Designing a minibinder against a Polynucleobacter STAS domain

A tyrosine at the end of a helix is the one aromatic residue at this site on the target, a STAS domain-containing protein from Polynucleobacter.

Target sequence: MPYTLPSTLTQQNALAVEADGLRDLAKLERVDCAALSDFDSSALAVLIAWQKKLRQVQRELILVSPPPKLCVLAQVYGVAELLGTPAA

The starting minibinder, 66 residues long: QISKHMLQMFYNAIELGVKPKKIFKRVEKLGISKEEFEEEAFDFMYEELGMSEKEIEKIIKEMKKQ

Co-folded model of the target and the binder:
């Protein structure tokens, strides 16, 4: 049931990944980040867009195994609490 | 230049409860002048999101609070 993020999530594929996840919101209650290694702030944009849709139906985005660099980016952009990323 | 994707990300975060002033404080770390960000954000909210000038001015005022 989890949604598995690809190893690359950047500006080039962010919109496609965003749309793909929205096909089944139930999977986004468990987003497996273990493979994610090559990303920029577009990854945050995707996760926030998913969190917005989930909260519209009283659900919550949950990240599994977010890489430390993603957690640092979330802190830099001020969205760590929104996304539920732990302190790196 | 601030991308529409980045502006949409910031607005989604505000809708989800991130305080606008947090975003404004971080703009300098992203290499964007505050004046440029304010103008681009206004244009985005007006043209892309269809917000009224009053709604936009309220958000920008919150961004500029200390």
């Amino acid at each position: 049931m989890p949604y598995t993020l690809p190893s690359t999530l950047t500006q080039q594929n962010a919109l496609a990944v965003e749309a793909d996840g929205l096909r089944d919101l139930a999977k986004l209650e468990r987003v497996d980040c273990a493979a994610l290694s090559d990303f920029d702030s577009s990854a945050l944009a995707v996760l926030i867009a998913w969190q917005k849709k989930l909260r519209q139906v009283q659900r919550e985005l949950i990240l599994v195994s977010p890489p430390p660099k993603l957690c640092v980016l979330a802190q830099v952009y001020g969205v760590a609490e929104l996304l539920g990323t732990p302190a790196a | 230049q601030i991308s529409k994707h980045m502006l949409q990300m910031f607005y989604n975060a505000i809708e989800l409860g991130v305080k606008p002033k947090k975003i404004f404080k971080r703009v300098e770390k992203l290499g964007i002048s505050k004046e440029e960000f304010e103008e681009e954000a206004f244009d985005f909210m007006y043209e892309e999101l269809g917000m009224s000038e009053k709604e936009i001015e309220k958000i920008i005022k919150e961004m500029k609070k200390q």

That tyrosine, Tyr77, shares the mostly helical target surface with nonpolar Ala45, Ile48 and Leu82 and charged Lys52. All structures and binding outcomes here are computed rather than measured. Each step mutates the running best, initially the starting binder.

What would you expect from H5L with M9L, where binder His5 touches target Ala45, and binder Met9 touches Leu44, Ala45, Ile48 and Tyr77? Expect roughly unchanged binding, so the starting design stays. Leu5 adds target Gln11, Ala14 and Leu15, Leu9 keeps methionine's partners, and binder Gln8 gains a hydrogen bond to target Glu18. The extra contacts bring no clear benefit.

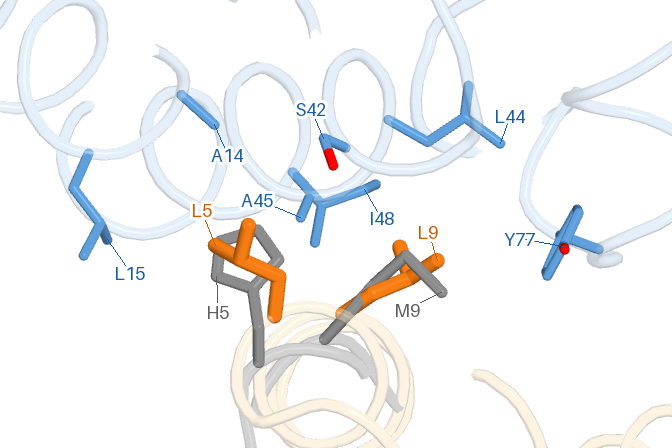
H5L and M9L near Leu15, Leu44, Ala45 and Tyr77, with old side chains gray, new ones orange and target residues blue. Dashes in these pictures mark polar contacts in a single prediction; the text follows the consensus of the predictions, so the two can differ.

Binder Phe10 rests on target Tyr77, and binder Leu16 on Gln51, Lys52 and Leu82. Is a variant with F10Y and L16P going to bind worse? Yes, it is predicted to, and it is dropped. No reliable bound arrangement emerges. Proline may disrupt the binder's first helix, though this step cannot separate the mutations.

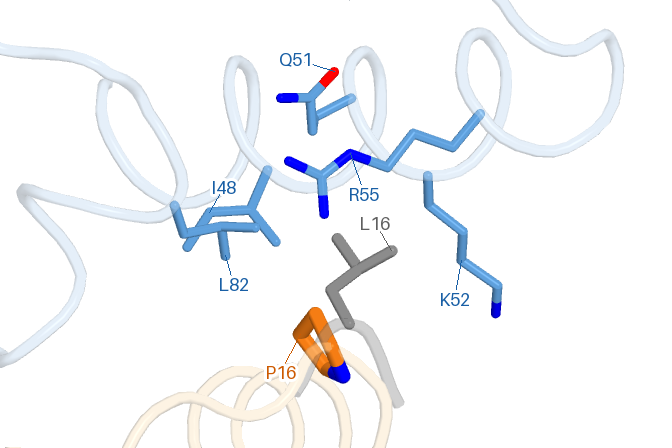
L16P laid onto the earlier design's pose, near target Ile48, Gln51, Lys52 and Leu82.

Is H5F with M9L a neutral change, given that His5 meets target Ala45 and Met9 meets target Leu44, Ala45, Ile48 and Tyr77? No, it is predicted to be beneficial, and it becomes the running best. Phe5 covers target Gln11, Ala14, Leu15, Ser42 and Ala45, while Leu9 keeps the same partners. Only position 5 differs from the first variant, suggesting that a broad ring fits this patch better than leucine.

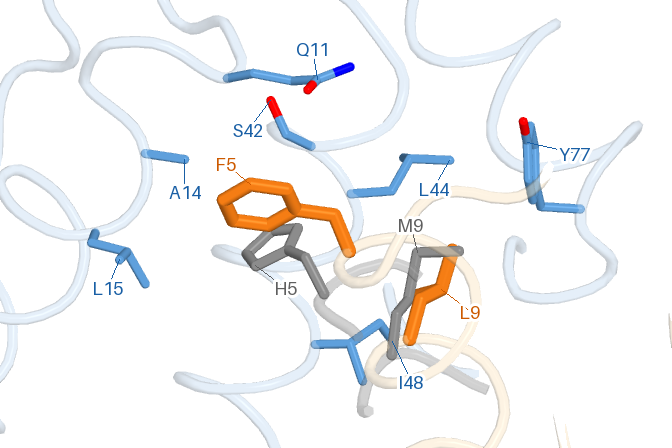
H5F and M9L near target Gln11, Leu15, Ser42, Ile48 and Tyr77.

Binder Val18, in a loop, touches target Leu82, and binder Leu30, in the second helix, touches Val76 and Tyr77. What do V18F and L30K do to binding? They greatly weaken predicted binding and are discarded. The binder cannot be placed with confidence. The ring may crowd Leu82, or lysine's charge may spoil a nonpolar contact.

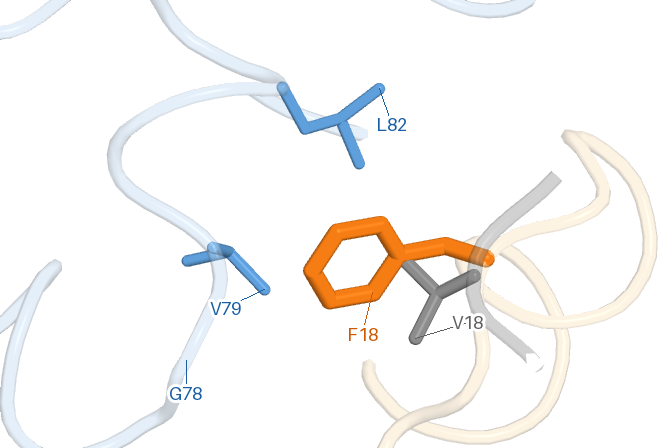
V18F near target Gly78, Val79 and Leu82.

How does predicted affinity change with F24G, which removes a second-helix ring that has no lasting target contact? It rises, and F24G is carried forward. Gly24 makes no steady contact either, so the interface does not explain the gain.

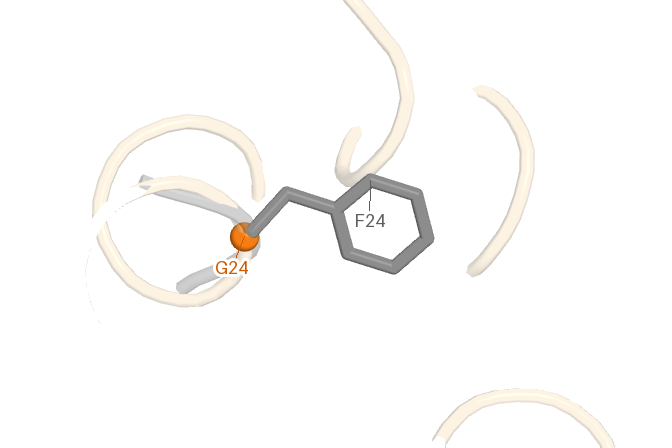
F24G, with no target residue close enough to draw.

Binder Phe5 covers target Gln11, Ala14, Leu15, Ser42 and Ala45, while binder Ala13 grazes Ile48, Val79 and Leu82. What would you expect from F5Y with A13S? Expect much weaker binding, so neither is kept. Tyr5 loses target Leu15, Ser13 grazes the same residues, and binder Leu16 gains target Ile48. Each mutation puts a hydroxyl near nonpolar surface, and either could be responsible.

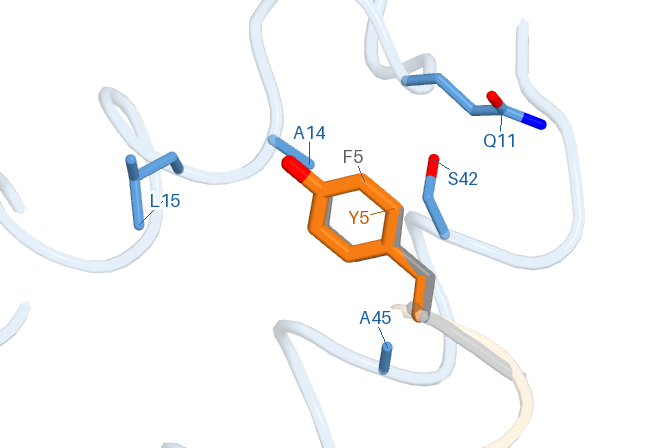
F5Y near target Gln11, Ala14, Leu15, Ser42 and Ala45.

Is the F10S variant, which replaces the first-helix ring lying against target Tyr77, going to bind worse? Yes, far worse in the prediction, and Phe10 stays. The variant has no dependable pose. Serine is probably too small to cover the tyrosine.

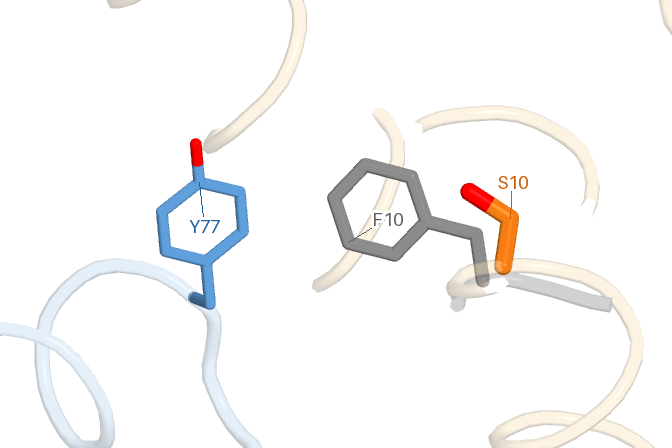
F10S beside target Tyr77.

Binder Ser3, in a loop, has no regular target partner, whereas binder Leu16 meets Gln51, Lys52, Arg55 and Leu82. Is S3L with L16T neutral for binding? No, it is predicted to be severely detrimental, and both are dropped. The bound position becomes uncertain. Threonine, shorter and less suited to helices than leucine, is the likelier cause, though it is not tested alone.

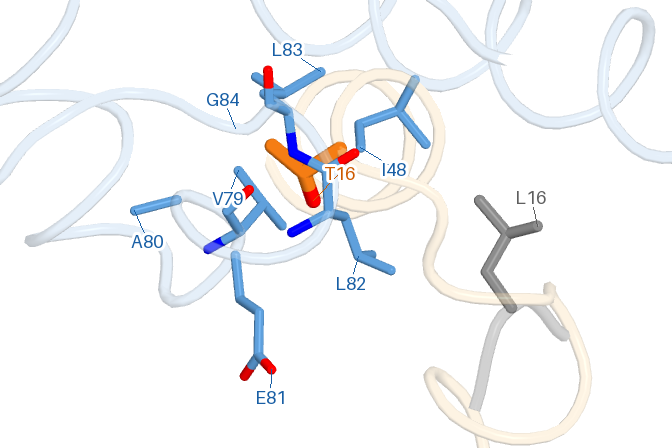
L16T laid onto the earlier design's pose, near target Ile48, Val79 and Leu82.

Neither Gln8 in the binder's first helix nor Glu38 in its third steadily touches the target. What do Q8K and E38A do to binding? They strengthen modelled binding and join the running best. Lys8 forms a salt bridge with target Glu18, Ala38 still has no partner, and binder Leu16 picks up target Ile48. The charge pair is a plausible reason, but E38A may contribute.

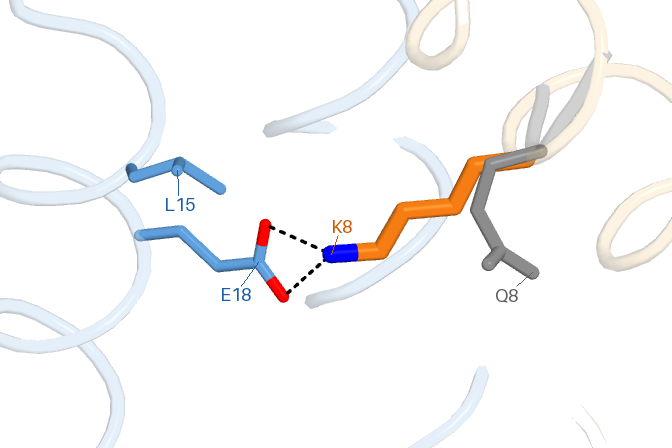
Q8K near target Leu15 and Glu18.

Binder Leu16 lies against target Ile48, Gln51, Lys52 and Leu82, and binder Arg26 against Tyr77 and Gly78. How does predicted affinity respond to L16G with R26L? It falls steeply, and the running best stands. No convincing complex emerges. Glycine removes the side chain and may loosen the helix, although losing arginine could also matter.

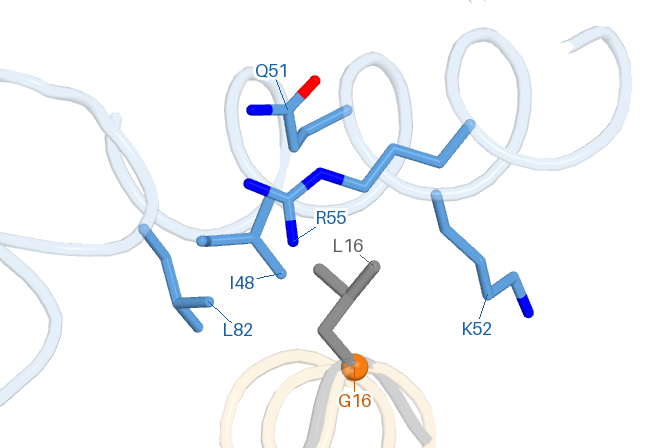
L16G laid onto the earlier design's pose, near target Ile48, Gln51, Lys52 and Leu82.

What would you expect from F10Y alone, where binder Phe10 leans on target Tyr77? Expect stronger binding, probably, and this variant becomes the running best. Tyr10 keeps the packing and adds a hydrogen bond to Tyr77's backbone, while binder Leu30 gains contact with target Val76. The hydroxyl seems to anchor the ring, which points to proline as the problem in the earlier pairing.

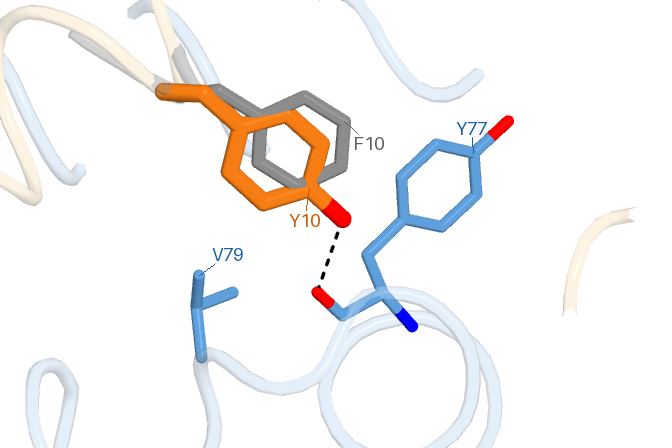
F10Y near target Tyr77 and Val79.

Binder Phe5 spans target Gln11, Ala14, Leu15, Ser42 and Ala45. Is the F5N variant going to bind worse? Yes, computed binding is weaker, so Phe5 stays. Asn5 hydrogen-bonds to Ser42 but touches only that residue and Ala45. This bond apparently does not repay the loss of the ring.

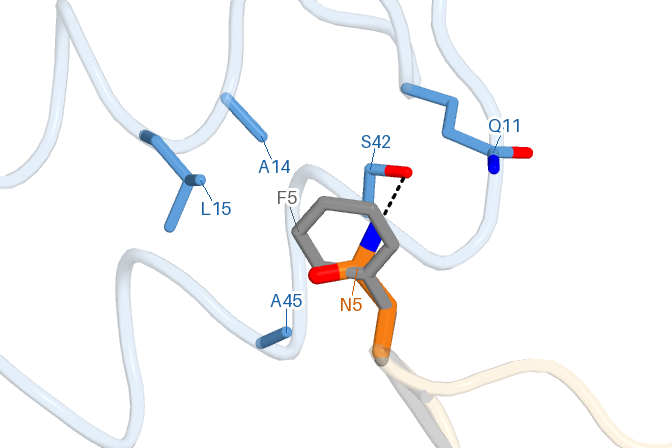
F5N near target Gln11, Ala14, Leu15, Ser42 and Ala45.

Is K22R, at a second-helix position with no persistent target contact, a neutral change? Yes, it is predicted to be neutral, and Lys22 remains. Arg22 keeps the positive charge and only brushes target Gly78 and Glu81, probably too lightly to matter.

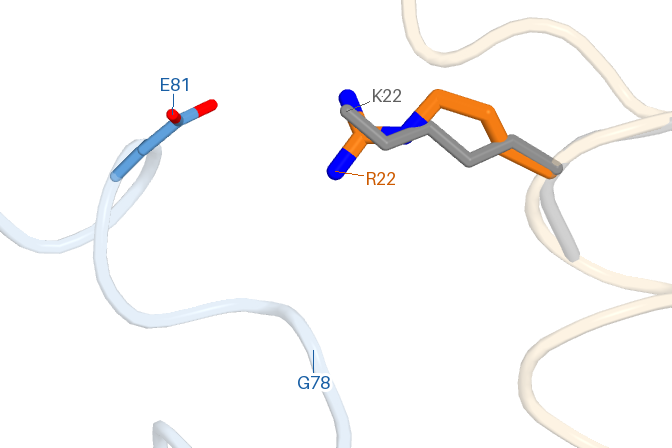
K22R near target Gly78 and Glu81.

What does L16F do to binding, with binder Leu16 seated among target Ile48, Gln51, Lys52, Arg55 and Leu82? It sharply weakens predicted binding and is not kept. Phe16 retains every partner except Ile48, which binder Asn12 now touches. The rigid ring probably cannot settle where leucine does, so being nonpolar seems insufficient here.

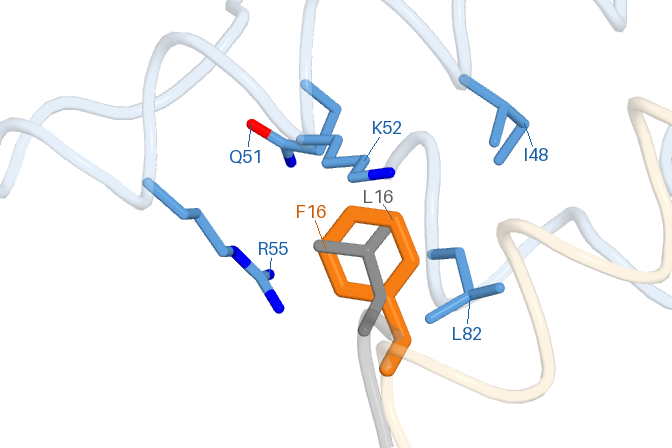
L16F near target Ile48, Gln51, Lys52, Arg55 and Leu82.

Binder Phe5 covers target Gln11, Ala14, Leu15, Ser42 and Ala45, while binder Arg26 touches Tyr77 and Gly78 and hydrogen-bonds to Val76's backbone. How does predicted affinity change with F5H and R26I? It holds steady, leaving the running best in place. His5 touches target Ser41 and Ser42, hydrogen-bonding to Ser41, and Ile26 keeps arginine's packing without its bond. Histidine's ring and new bond may compensate for lost coverage, or the mutations may offset each other.

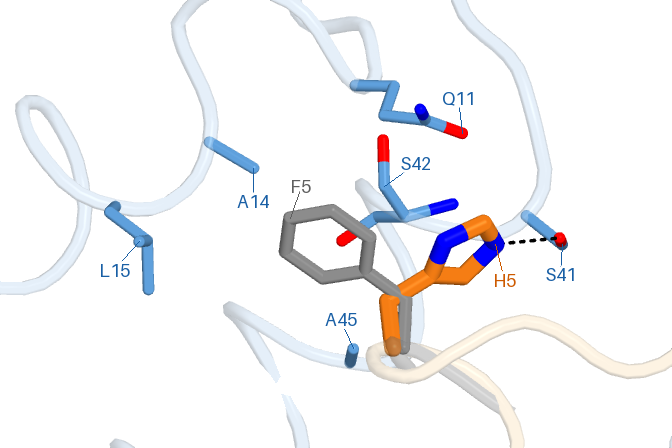
F5H near target Leu15, Ser41, Ser42 and Ala45.

What would you expect from Y10V, given that binder Tyr10 presses on target Tyr77 and bonds to its backbone? Expect far weaker binding, so Tyr10 stays. Val10 has no stable target contact, and binder Arg26 loses its hold on target Val76 and Tyr77, although binder Met6 now reaches Tyr77. The ring may support neighboring contacts as well as its own.

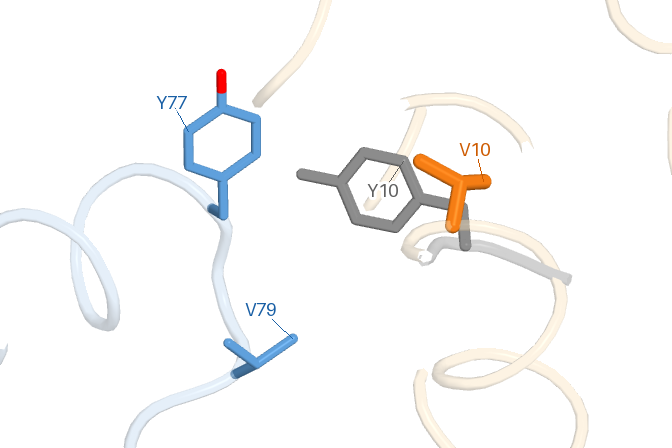
Y10V near target Tyr77 and Val79.

Met6, in the first helix of the running best, has no consistent target partner. Is the M6L variant going to bind worse? No, it is predicted to bind about equally, and Met6 is retained. Leu6 touches target Tyr77, perhaps adding little because other binder residues already cover it.

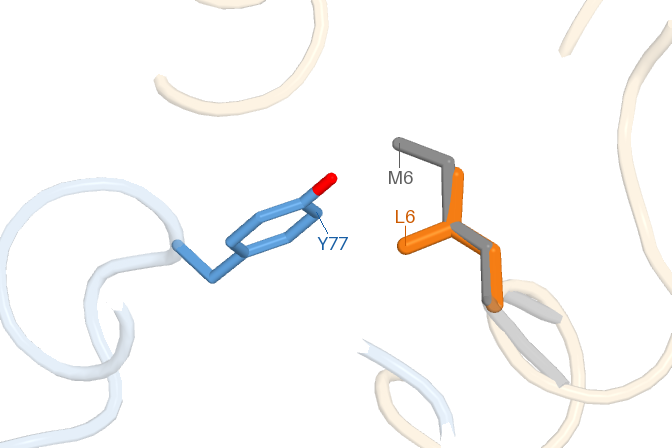
M6L beside target Tyr77.

Is L16S neutral for binding, where binder Leu16 contacts target Ile48, Gln51, Lys52, Arg55 and Leu82? No, it is predicted to be highly detrimental and is discarded. Ser16 touches Leu82 and bonds to Arg55 through its own backbone, and binder Lys22 gains a salt bridge to target Glu81. However, binder Phe5 loses target Leu15 and Ala45, and binder Glu15 loses its salt bridge to Lys52. Such distant losses suggest that leucine helps seat the whole helix.

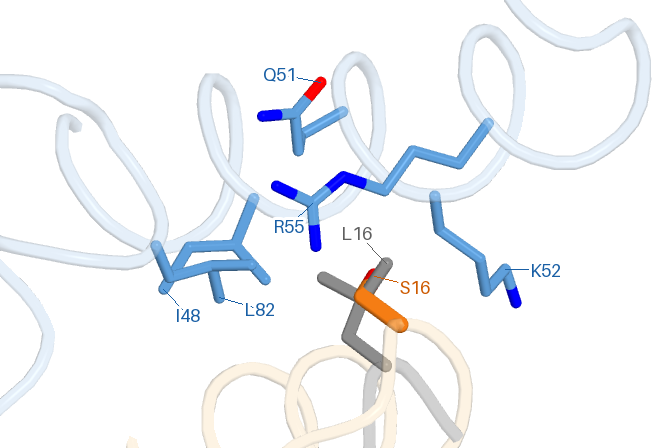
L16S near target Ile48, Gln51, Lys52, Arg55 and Leu82.

The best design overall carries H5F, Q8K, M9L, F10Y, F24G and E38A. It has a confidently modelled interface and is predicted to bind far better than the start.

Its sequence: QISKFMLKLYYNAIELGVKPKKIGKRVEKLGISKEEFAEEAFDFMYEELGMSEKEIEKIIKEMKKQ

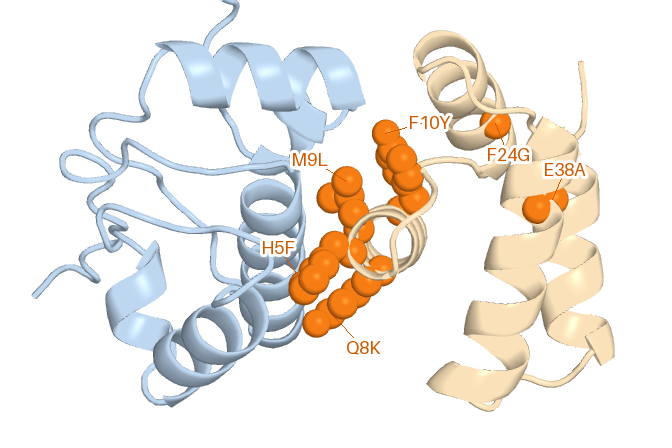
The final complex, with the target pale blue, the binder pale orange and side chains that differ from the start as orange spheres.

The predictions favor a binder helix anchored at positions 5, 10 and 16. Phenylalanine at 5 suits the target patch around Leu15 and Ala45, though histidine is tolerated alongside R26I. Position 10 wants an aromatic ring against target Tyr77, preferably tyrosine with its bond to the target backbone. Position 16 wants leucine between target Ile48 and Leu82, as every variant replacing it fares worse.

In support, binder Leu9 covers target Leu44, Ala45 and Ile48, binder Lys8 pairs with Glu18, and binder Asn12 and Glu15 engage Lys52. Binder Val18 meets Leu82, and binder Arg26 and Leu30 lie against Tyr77. Glycine at 24 is also favored, for unclear reasons. The predictions argue against small side chains at 10, asparagine at 5, and either shrinking or enlarging Leu16, even when the replacement offers a new hydrogen bond.